# Nanobody contacts on a Bacteroides DUF4999 domain-containing protein

The surface covered by the binder, a 120-residue nanobody, combined aromatic and leucine side chains with exposed backbone on a DUF4999 domain-containing protein from Bacteroides. All structures and outcomes here were computational predictions, untested by experiment.

Target sequence: MSAMIPFFSSCSDDDSVNEWDMSYVSLLPADYLRPTPSFTLKHVEEEGIEGSVEFQFMATTQKAVAQDINVNIDATCDGISADKINLTSKTAVIKANATASEPITLSITDWDELESIKGEANYTLRIKITGIESTATDVANAAYYQEIVLKISKSAERKKENVLLTNAKDWIFTFMEGVENPESNSVRRNRKQ

Starting binder: QVQLVESGGGLVQAGGSLRLSCAASGSTFLALEMGWYRQAPGKQREVVATSFFNGYKKYADSVKGRFTISRDNDKNTVDLQMNNLKPEDTADYYCRALVIFENPVTEDYWGQGTQVTVSS

A model of the two together, with the target as the first chain:
């Protein structure tokens, strides 16, 4: 009896809205027919970090609804401050009767926070739905996994030696310095060196 | 266009297990949803389980805890592991895929079905 009552209540609204008839909002890369990209940064010794992240995505539903859907979005990456992660908008709008929003562009070009970290490192960038707002009654907020995950790799690279452009003195000191210590010497005072 | 091919159906004793498999092939597409539906004689087709491209999964209440859907996005396959089968699980099982193509047209595709019979 009680198990049938929920069905009966659903039937009074005539199978029009149940969890299987809902429109579910997801994020989709704008170039969804290509493999999801990964990004590589080069940390060049003494020169900084080269590279950028630029990634376009959109909000989508599998079933259009008759009202606009406003999809709130945020992006995070461990080890990178939020103010370095730029979004062209934090709201994606799926217009009434559409199944996709206009693309949003995520970009990161400022890597100052990573310059003190030597060597290879990996970072995970996550783009998440933080909320859904609509007057539609057949739209589900993320009761399920609603994110895009992107990998950012930082490689370490020695500064290129343009030895002819820097001069023979640098070359000589490099030889001498590699013996054992360090810093002291540099320059002509070592002569024999 | 896309074609779905199911396999793995058959006859099994109650309490037994079966694994259904479905492979999608065809034009370049992204499968937004892949899932399994079933239809018993004299009944309407009903959803069993769906796997979404973002990793989310949904199960009908009647199969939760007994059935497991899994998906391989690289191969465009979706499998249904059915454990602790009951006579009321007897039905034709259909693979469904909701796909999106480059000119962002979405389309539904259905397999031809595979029969599962659970004897008491």
């Amino acid at each position: 009896m009680s198990a049938m009552i929920p069905f009966f209540s659903s039937c009074s609204d005539d199978d029009s809205v149940n969890e299987w008839d809902m429109s579910y909002v997801s994020l989709l890369p704008a170039d969804y027919l290509r493999p999801t990209p990964s990004f590589t940064l080069k940390h060049v010794e003494e020169e900084g970090i080269e590279g950028s992240v630029e990634f376009q995505f959109m909000a989508t539903t599998q079933k259009a609804v008759a009202q606009d859907i406003n999809v709130n979005i945020d992006a995070t990456c461990d080890g990178i401050s939020a103010d370095k992660i730029n979004l062209t908008s934090k709201t994606a709008v799926i217009k009434a009767n559409a199944t996709a929003s206009e693309p949003i562009t995520l970009s990161i070009t400022d890597w100052d926070e990573l310059e003190s970290i030597k060597g290879e490192a990996n970072y995970t960038l996550r783009i998440k739905i933080t909320g859904i707002e609509s007057t539609a009654t057949d739209v589900a907020n993320a009761a399920y996994y609603q994110e895009i995950v992107l990998k950012i790799s930082k490689s370490a690279e020695r500064k290129k030696e343009n030895v002819l452009l820097t001069n023979a003195k640098d070359w000589i000191f490099t030889f001498m310095e590699g013996v054992e210590n360090p810093e002291s010497n540099s320059v002509r005072r070592n002569r024999k060196q | 266009q896309v074609q779905l091919v199911e396999s793995g159906g058959g006859l099994v004793q109650a309490g037994g297990s079966l694994r259904l498999s479905c492979a999608a092939s065809g034009s370049t597409f992204l499968a937004l949803e892949m899932g399994w539906y079933r239809q018993a004689p004299g009944k309407q087709r009903e959803v069993v389980a769906t796997s979404f491209f973002n990793g989310y999964k949904k199960y009908a209440d009647s199969v939760k805890g007994r059935f497991t859907i899994s998906r391989d996005n690289d191969k465009n396959t979706v499998d249904l592991q059915m454990n602790n089968l009951k006579p009321e699980d007897t039905a034709d099982y259909y693979c469904r895929a909701l796909v999106i193509f480059e000119n962002p047209v979405t389309e539904d595709y259905w397999g031809q079905g595979t029969q599962v019979t659970v004897s008491s």

Numbering runs sequentially along each chain, without an antibody scheme. Each round was compared with the parent sequence, the best design up to then.

## CDR2 and CDR1

Round 1 made T50S in CDR2, where threonine grazed target W20. In short, T50S likely left binding unchanged, and the parent sequence stayed. Serine had no steady contact, while binder Y56 and K58 gained packing on target Y24. The threonine methyl apparently contributed little in this pose.

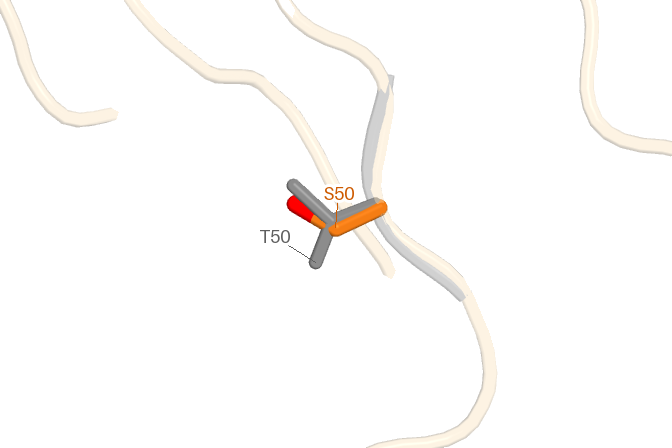
T50S with the old binder overlaid on the new pose, no target residue being near enough to draw (close-ups show old side chains gray, new ones orange and target residues blue). Here and below, any dashes link polar atoms that lie close in one sampled model; the text counts only contacts that most of the models share.

Round 2 made Y56D/F101Y. Binder Y56 had packed on target Y144, and the F101 backbone had hydrogen-bonded to target Y32. With these changes, the binder was predicted to bind far worse. No reliable pose emerged. Aspartate could not reproduce the aromatic packing, a plausible cause, though F101Y may have contributed.

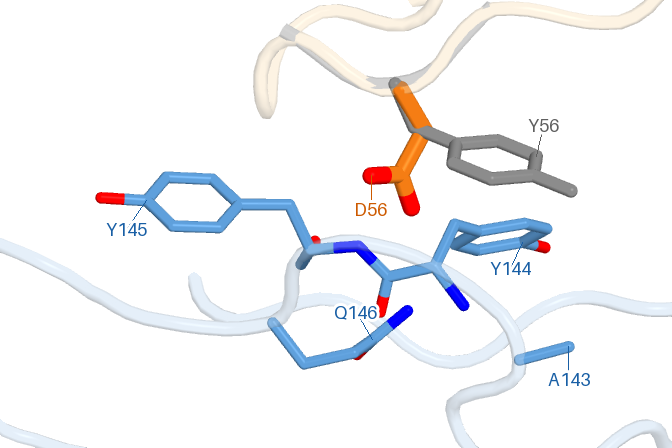
Y56D overlaid on the parent pose, near target Y144 and Y145.

Round 3 made L30F/N54D. Binder L30 had rested on target L28 and Y32, and N54 had hydrogen-bonded to the target Y145 backbone. In their presence, predicted binding appeared greatly diminished, and the pose was uncertain. Phenylalanine may have crowded the leucine site, while aspartate lacked asparagine's side-chain hydrogen-bond donor.

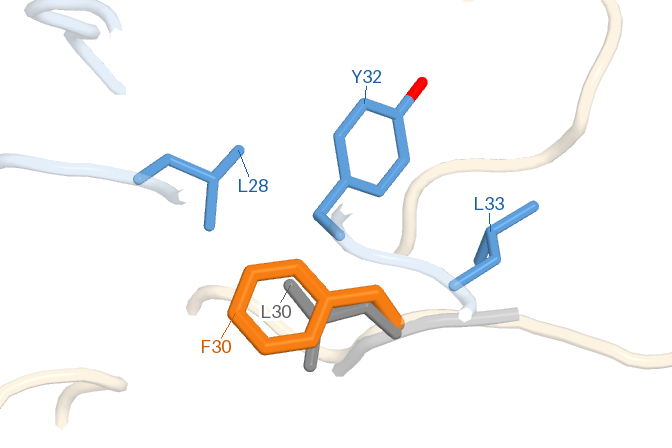
L30F overlaid on the parent pose, near target L28, Y32 and L33.

Round 4 made T28I/L30S in CDR1, at residues that had packed on target L33 and on L28 and Y32, respectively. The likely result was worse binding. The model could not place the binder confidently. Small, polar serine would cover the hydrophobic patch poorly, although the effect of T28I was not isolated.

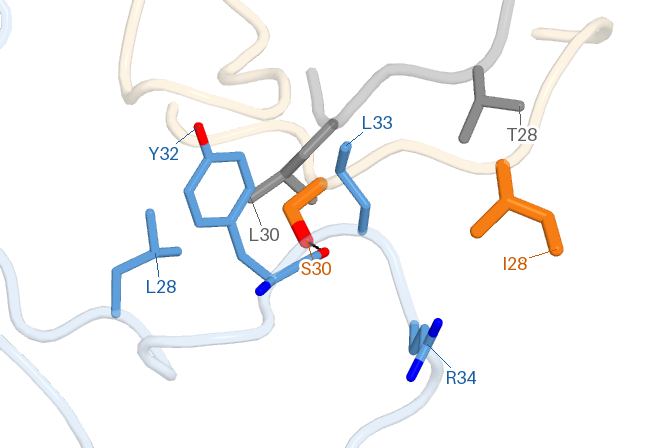
T28I/L30S near target L28, Y32 and L33.

Round 5 made L30F/E33R, replacing the same leucine and a glutamate that brushed target Q62. This binder was expected to bind worse. Its pose was unresolved. The results for both phenylalanine and serine suggested that position 30 suited leucine's size, but the charge reversal at 33 offered another explanation.

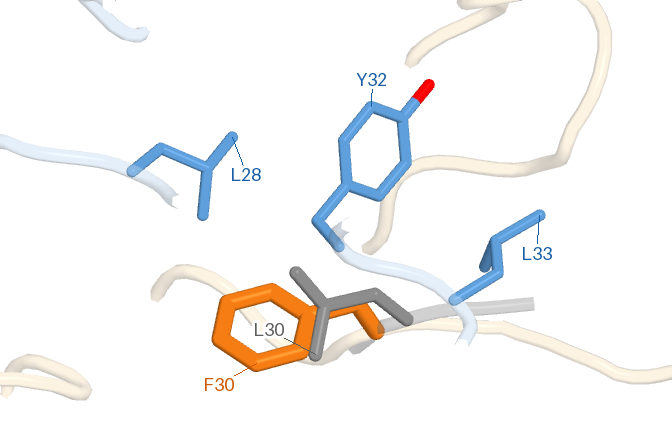
L30F near target L28, Y32 and L33.

Round 6 made N54D/Y56K at the CDR2 contacts with the target Y145 backbone and Y144 ring. Modelled binding appeared much weaker, without a dependable pose. Both the amide donor and the aromatic face were gone, and either loss could have loosened this edge of the interface.

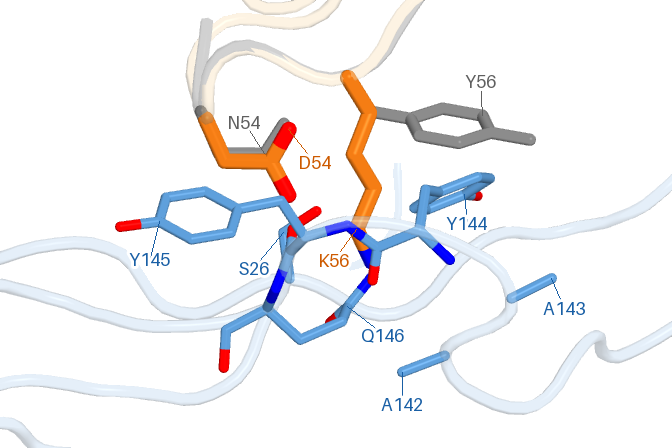
N54D/Y56K overlaid on the parent pose, near target S26, Y144 and Y145.

Round 7 made T28I/Y56N, at the residues packing on target L33 and Y144. The forecast was far worse binding, and no pose was convincing. Acidic, basic and neutral replacements of Y56 had now fared alike, pointing to the lost ring, though each had a companion change. The starting design remained the parent sequence.

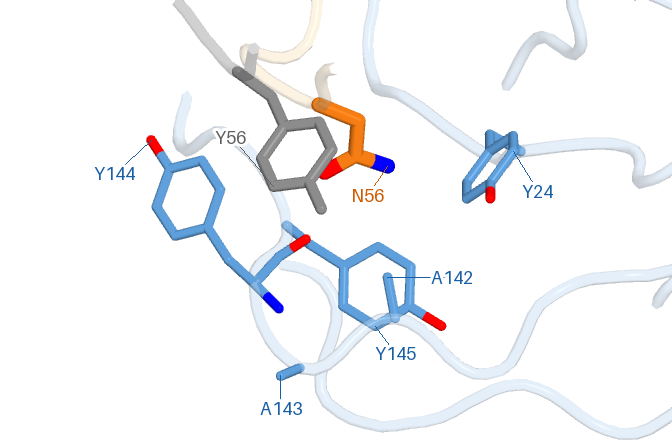
Y56N near target Y24 and Y144.

## CDR3 and neighboring positions

Round 8 made L98R/I100L, where leucine had packed on target Q62 and isoleucine on target Y32. With both changes, the binder was predicted to bind better, and it became the parent sequence. The replacements kept those partners. Binder L32 gained packing on target Q62, Y56 reached target Y24, and the P104 backbone hydrogen-bonded to target T99. The pair may have seated CDR3 more favorably, but neither change could be credited alone.

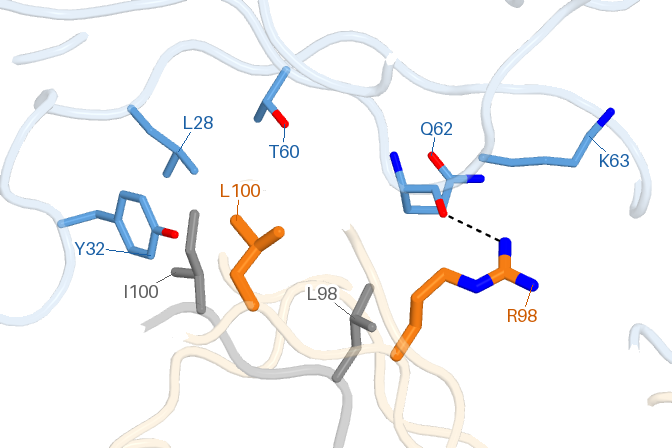
L98R/I100L near target Y32, T60 and Q62.

Round 9 made Y56D/R98Y. Binder Y56 had lain against target Y24 and Y144, and R98 against target Q62. Predicted binding appeared sharply reduced, with no trustworthy pose. This again fitted a need for the ring at 56, although a rigid tyrosine at 98 might also have fitted poorly.

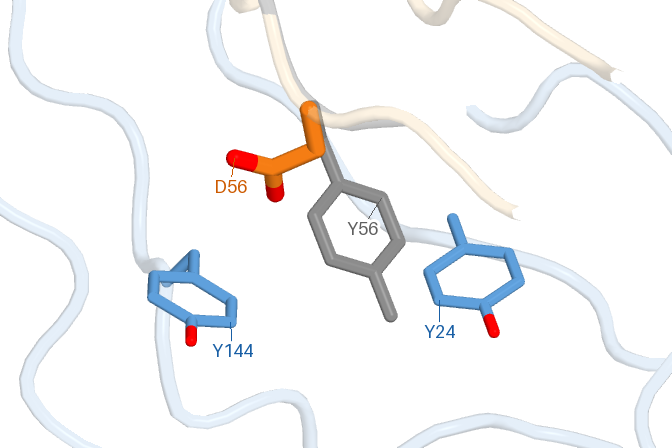
Y56D overlaid on the parent pose, near target Y24 and Y144.

Round 10 made T50A/P104V. Binder T50 had grazed target W20, while P104 had packed on target A100 and bonded through its backbone to T99. Binding was likely about the same, so the parent sequence stayed. A50 packed on W20, and the V104 backbone bonded to target Y32. Framework Y37 and Q44 gained packing on target V17, but binder E102 and T106 lost hydrogen bonds. Gains and losses may have cancelled.

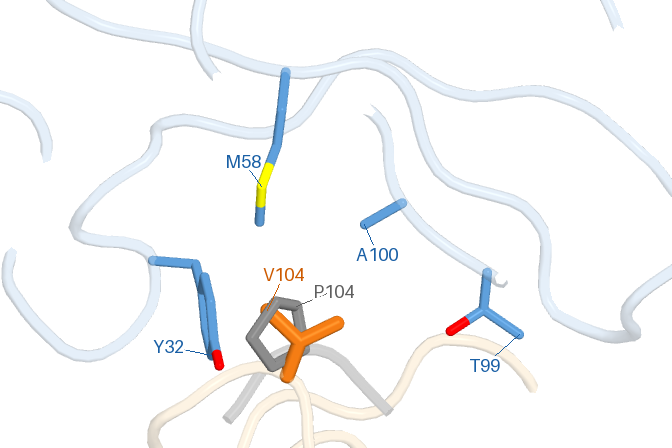
P104V near target Y32, T99 and A100.

Round 11 made E102G/T106H. Binder E102 had packed on target L33 and bonded through its backbone to Y32. Binder T106 had packed on target Q62 and hydrogen-bonded to its backbone. The variant was expected to bind far worse, and its placement was uncertain. Histidine may have been too bulky for threonine's close contact, and glycine may have loosened the loop.

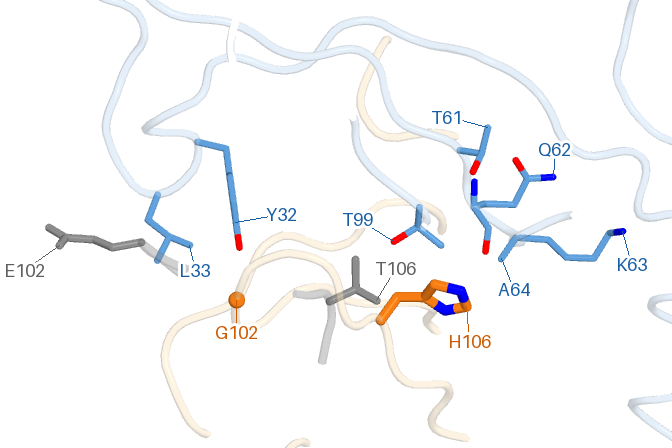
E102G/T106H near target Y32, L33 and Q62.

Round 12 made E33N/E107Q. Binder E33 had only brushed target Q62, and E107 had no steady partner. In their presence, computed binding appeared greatly diminished. The new residues were similarly peripheral, yet the pose shifted, and binder P104 and T106 lost their hydrogen bonds to target T99 and Q62. Local contacts did not explain the shift.

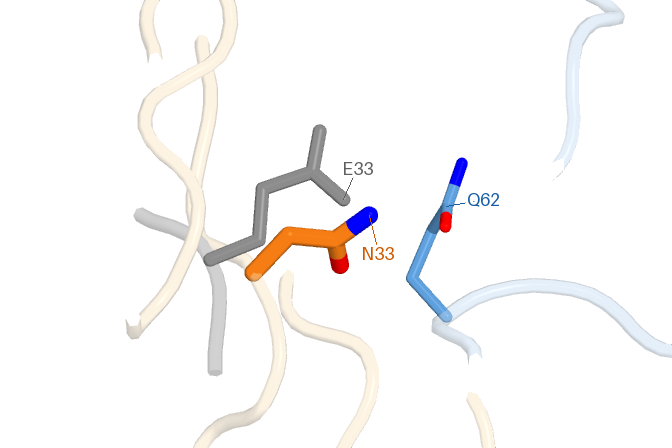
E33N near target Q62.

Round 13 made F52D/F101I. Binder F52 had packed on target Y24, and the F101 backbone had bonded to target Y32. The prediction was worse binding. D52 had no steady contact, I101 only skimmed Y32, and T106 lost its bond to target Q62. New contacts from binder N54 to target S26 and R98 to K63 apparently did not compensate for the lost ring packing and hydrogen bonds.

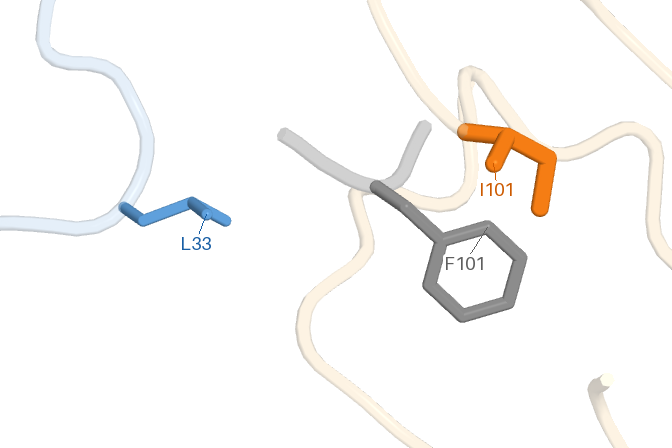
F101I near target L33.

Round 14 made F101G alone, at the same backbone contact with target Y32. This binder was predicted to bind better and became the parent sequence. G101 kept the bond, the binder N103 backbone added one to Y32, and F52 gained packing on target Q62. The T106 hydrogen bond moved from the target Q62 backbone to T61. The phenyl ring was dispensable, and glycine's flexibility may have let the loop settle closer.

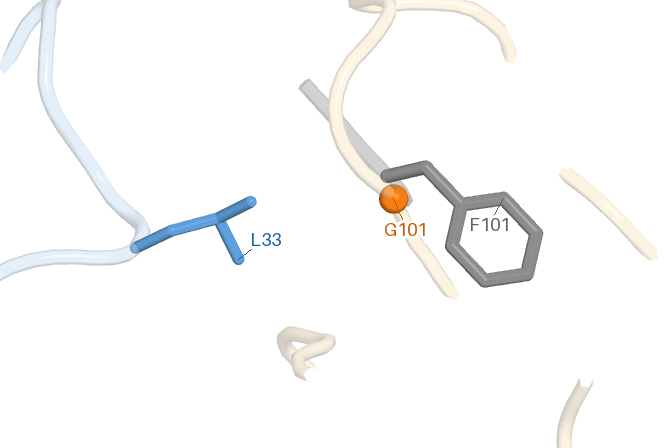
F101G near target L33.

## CDR1 and the edge of CDR2

Round 15 made L30S/L32E. Binder L30 had packed on target L28 and Y32, and L32 on target Q62. Predicted binding appeared severely weakened, and no reliable pose was found. Both changes put polar groups where leucines had packed, probably sacrificing hydrophobic contact and perhaps burying a charge.

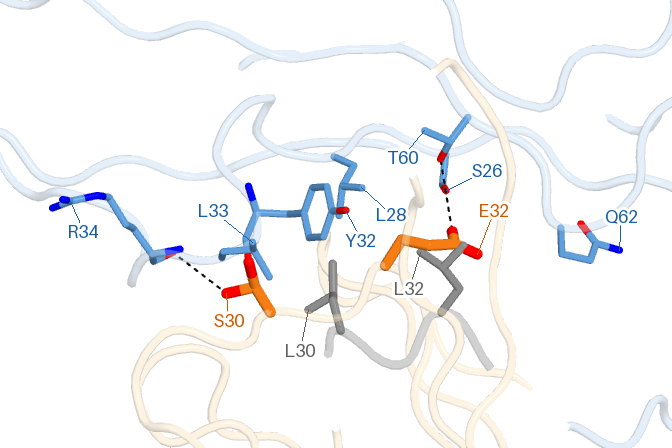
L30S/L32E near target L28, Y32 and Q62.

Round 16 made E33M/N54Y, at residues that by then packed on target Q62 and Q146, respectively. The likely outcome was better binding, and both changes were carried forward. The pose shifted: M33 packed on target E19, W20 and Q62, and Y54 on S26 and Q146. Framework Y37 engaged target N18 and W20, while binder V47 and K58 left W20. Methionine plausibly suited a site beside a tryptophan and an acid better than glutamate did, and tyrosine offered more surface, but their contributions were not separated.

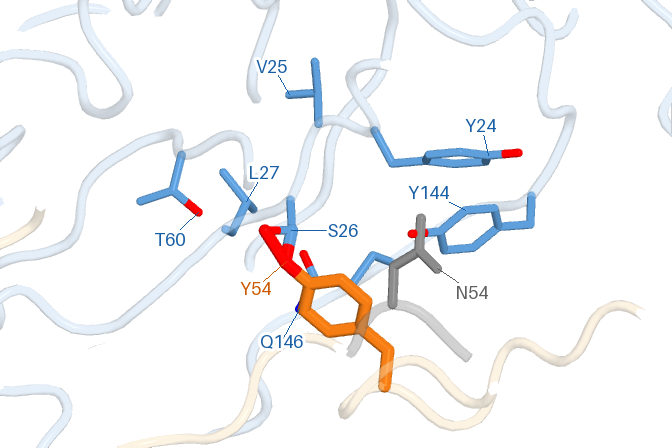
N54Y near target S26, Y144 and Q146.

## The tip of CDR3

Round 17 made L100R/E102R. Binder L100 had packed on target Y32, while E102 had packed on target L33 and bonded through its backbone to Y32. With these changes, the binder was expected to bind better, and it became the parent sequence. R100 kept the Y32 packing and added hydrogen bonds to target T99 and the T61 and T99 backbones. R102 only grazed Y32 and L33. The contacts suggested that R100, with its long stem and donor-rich tip, mattered more, though it was not tested alone.

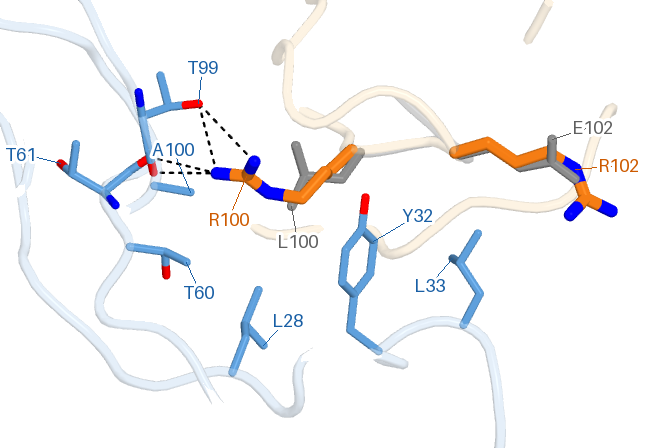
L100R/E102R near target Y32, L33, T61 and T99.

Round 18 made P104R/T106I. The binder P104 backbone had bonded to target T99, and T106 had packed on target Q62 and bonded to its backbone. Modelled binding appeared greatly diminished, and the pose became uncertain. Isoleucine, like histidine earlier, lacked the threonine hydroxyl. Proline had been replaceable in round 10, though arginine might have been harder to accommodate.

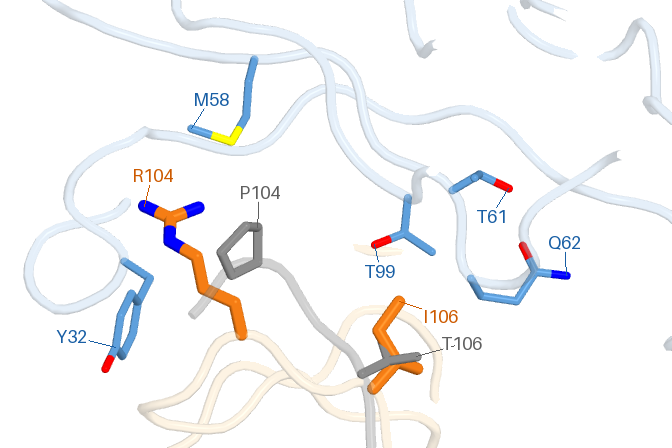
P104R/T106I near target Q62 and T99.

## The overall interface

The best design came from round 17 and carried E33M/N54Y/L98R/I100R/F101G/E102R. It had a confidently modelled interface and was predicted to bind far better than the starting design.

Final binder: QVQLVESGGGLVQAGGSLRLSCAASGSTFLALMMGWYRQAPGKQREVVATSFFYGYKKYADSVKGRFTISRDNDKNTVDLQMNNLKPEDTADYYCRARVRGRNPVTEDYWGQGTQVTVSS

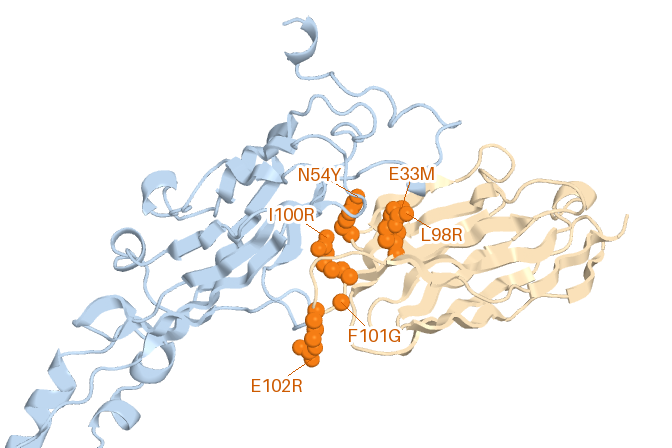
The final complex, with the target pale blue, the binder pale orange and side chains differing from the start as orange spheres.

The predictions favored aromatic binder residues at 52, 53, 54 and 56, covering target Y24, S26, L28, Y144 and Q146. They favored leucine at 30 against target L28 and Y32, leucine at 32 against Q62, and methionine at 33 against E19, W20 and Q62. In CDR3, they favored arginine at 98 for target W20 and Q62, arginine at 100 for Y32, T61 and T99, glycine at 101 for a backbone bond to Y32, and threonine at 106 for the Q62 backbone.

The predictions disfavored polar replacements of the CDR1 leucines, phenylalanine at 30, aspartate at 52 or 54, and loss of the ring at 56 or the hydroxyl at 106. These cautions rested on paired changes, and only F101G was isolated as a predicted gain. Binder D61 remained close to target D15, a possible repulsion that was never tested.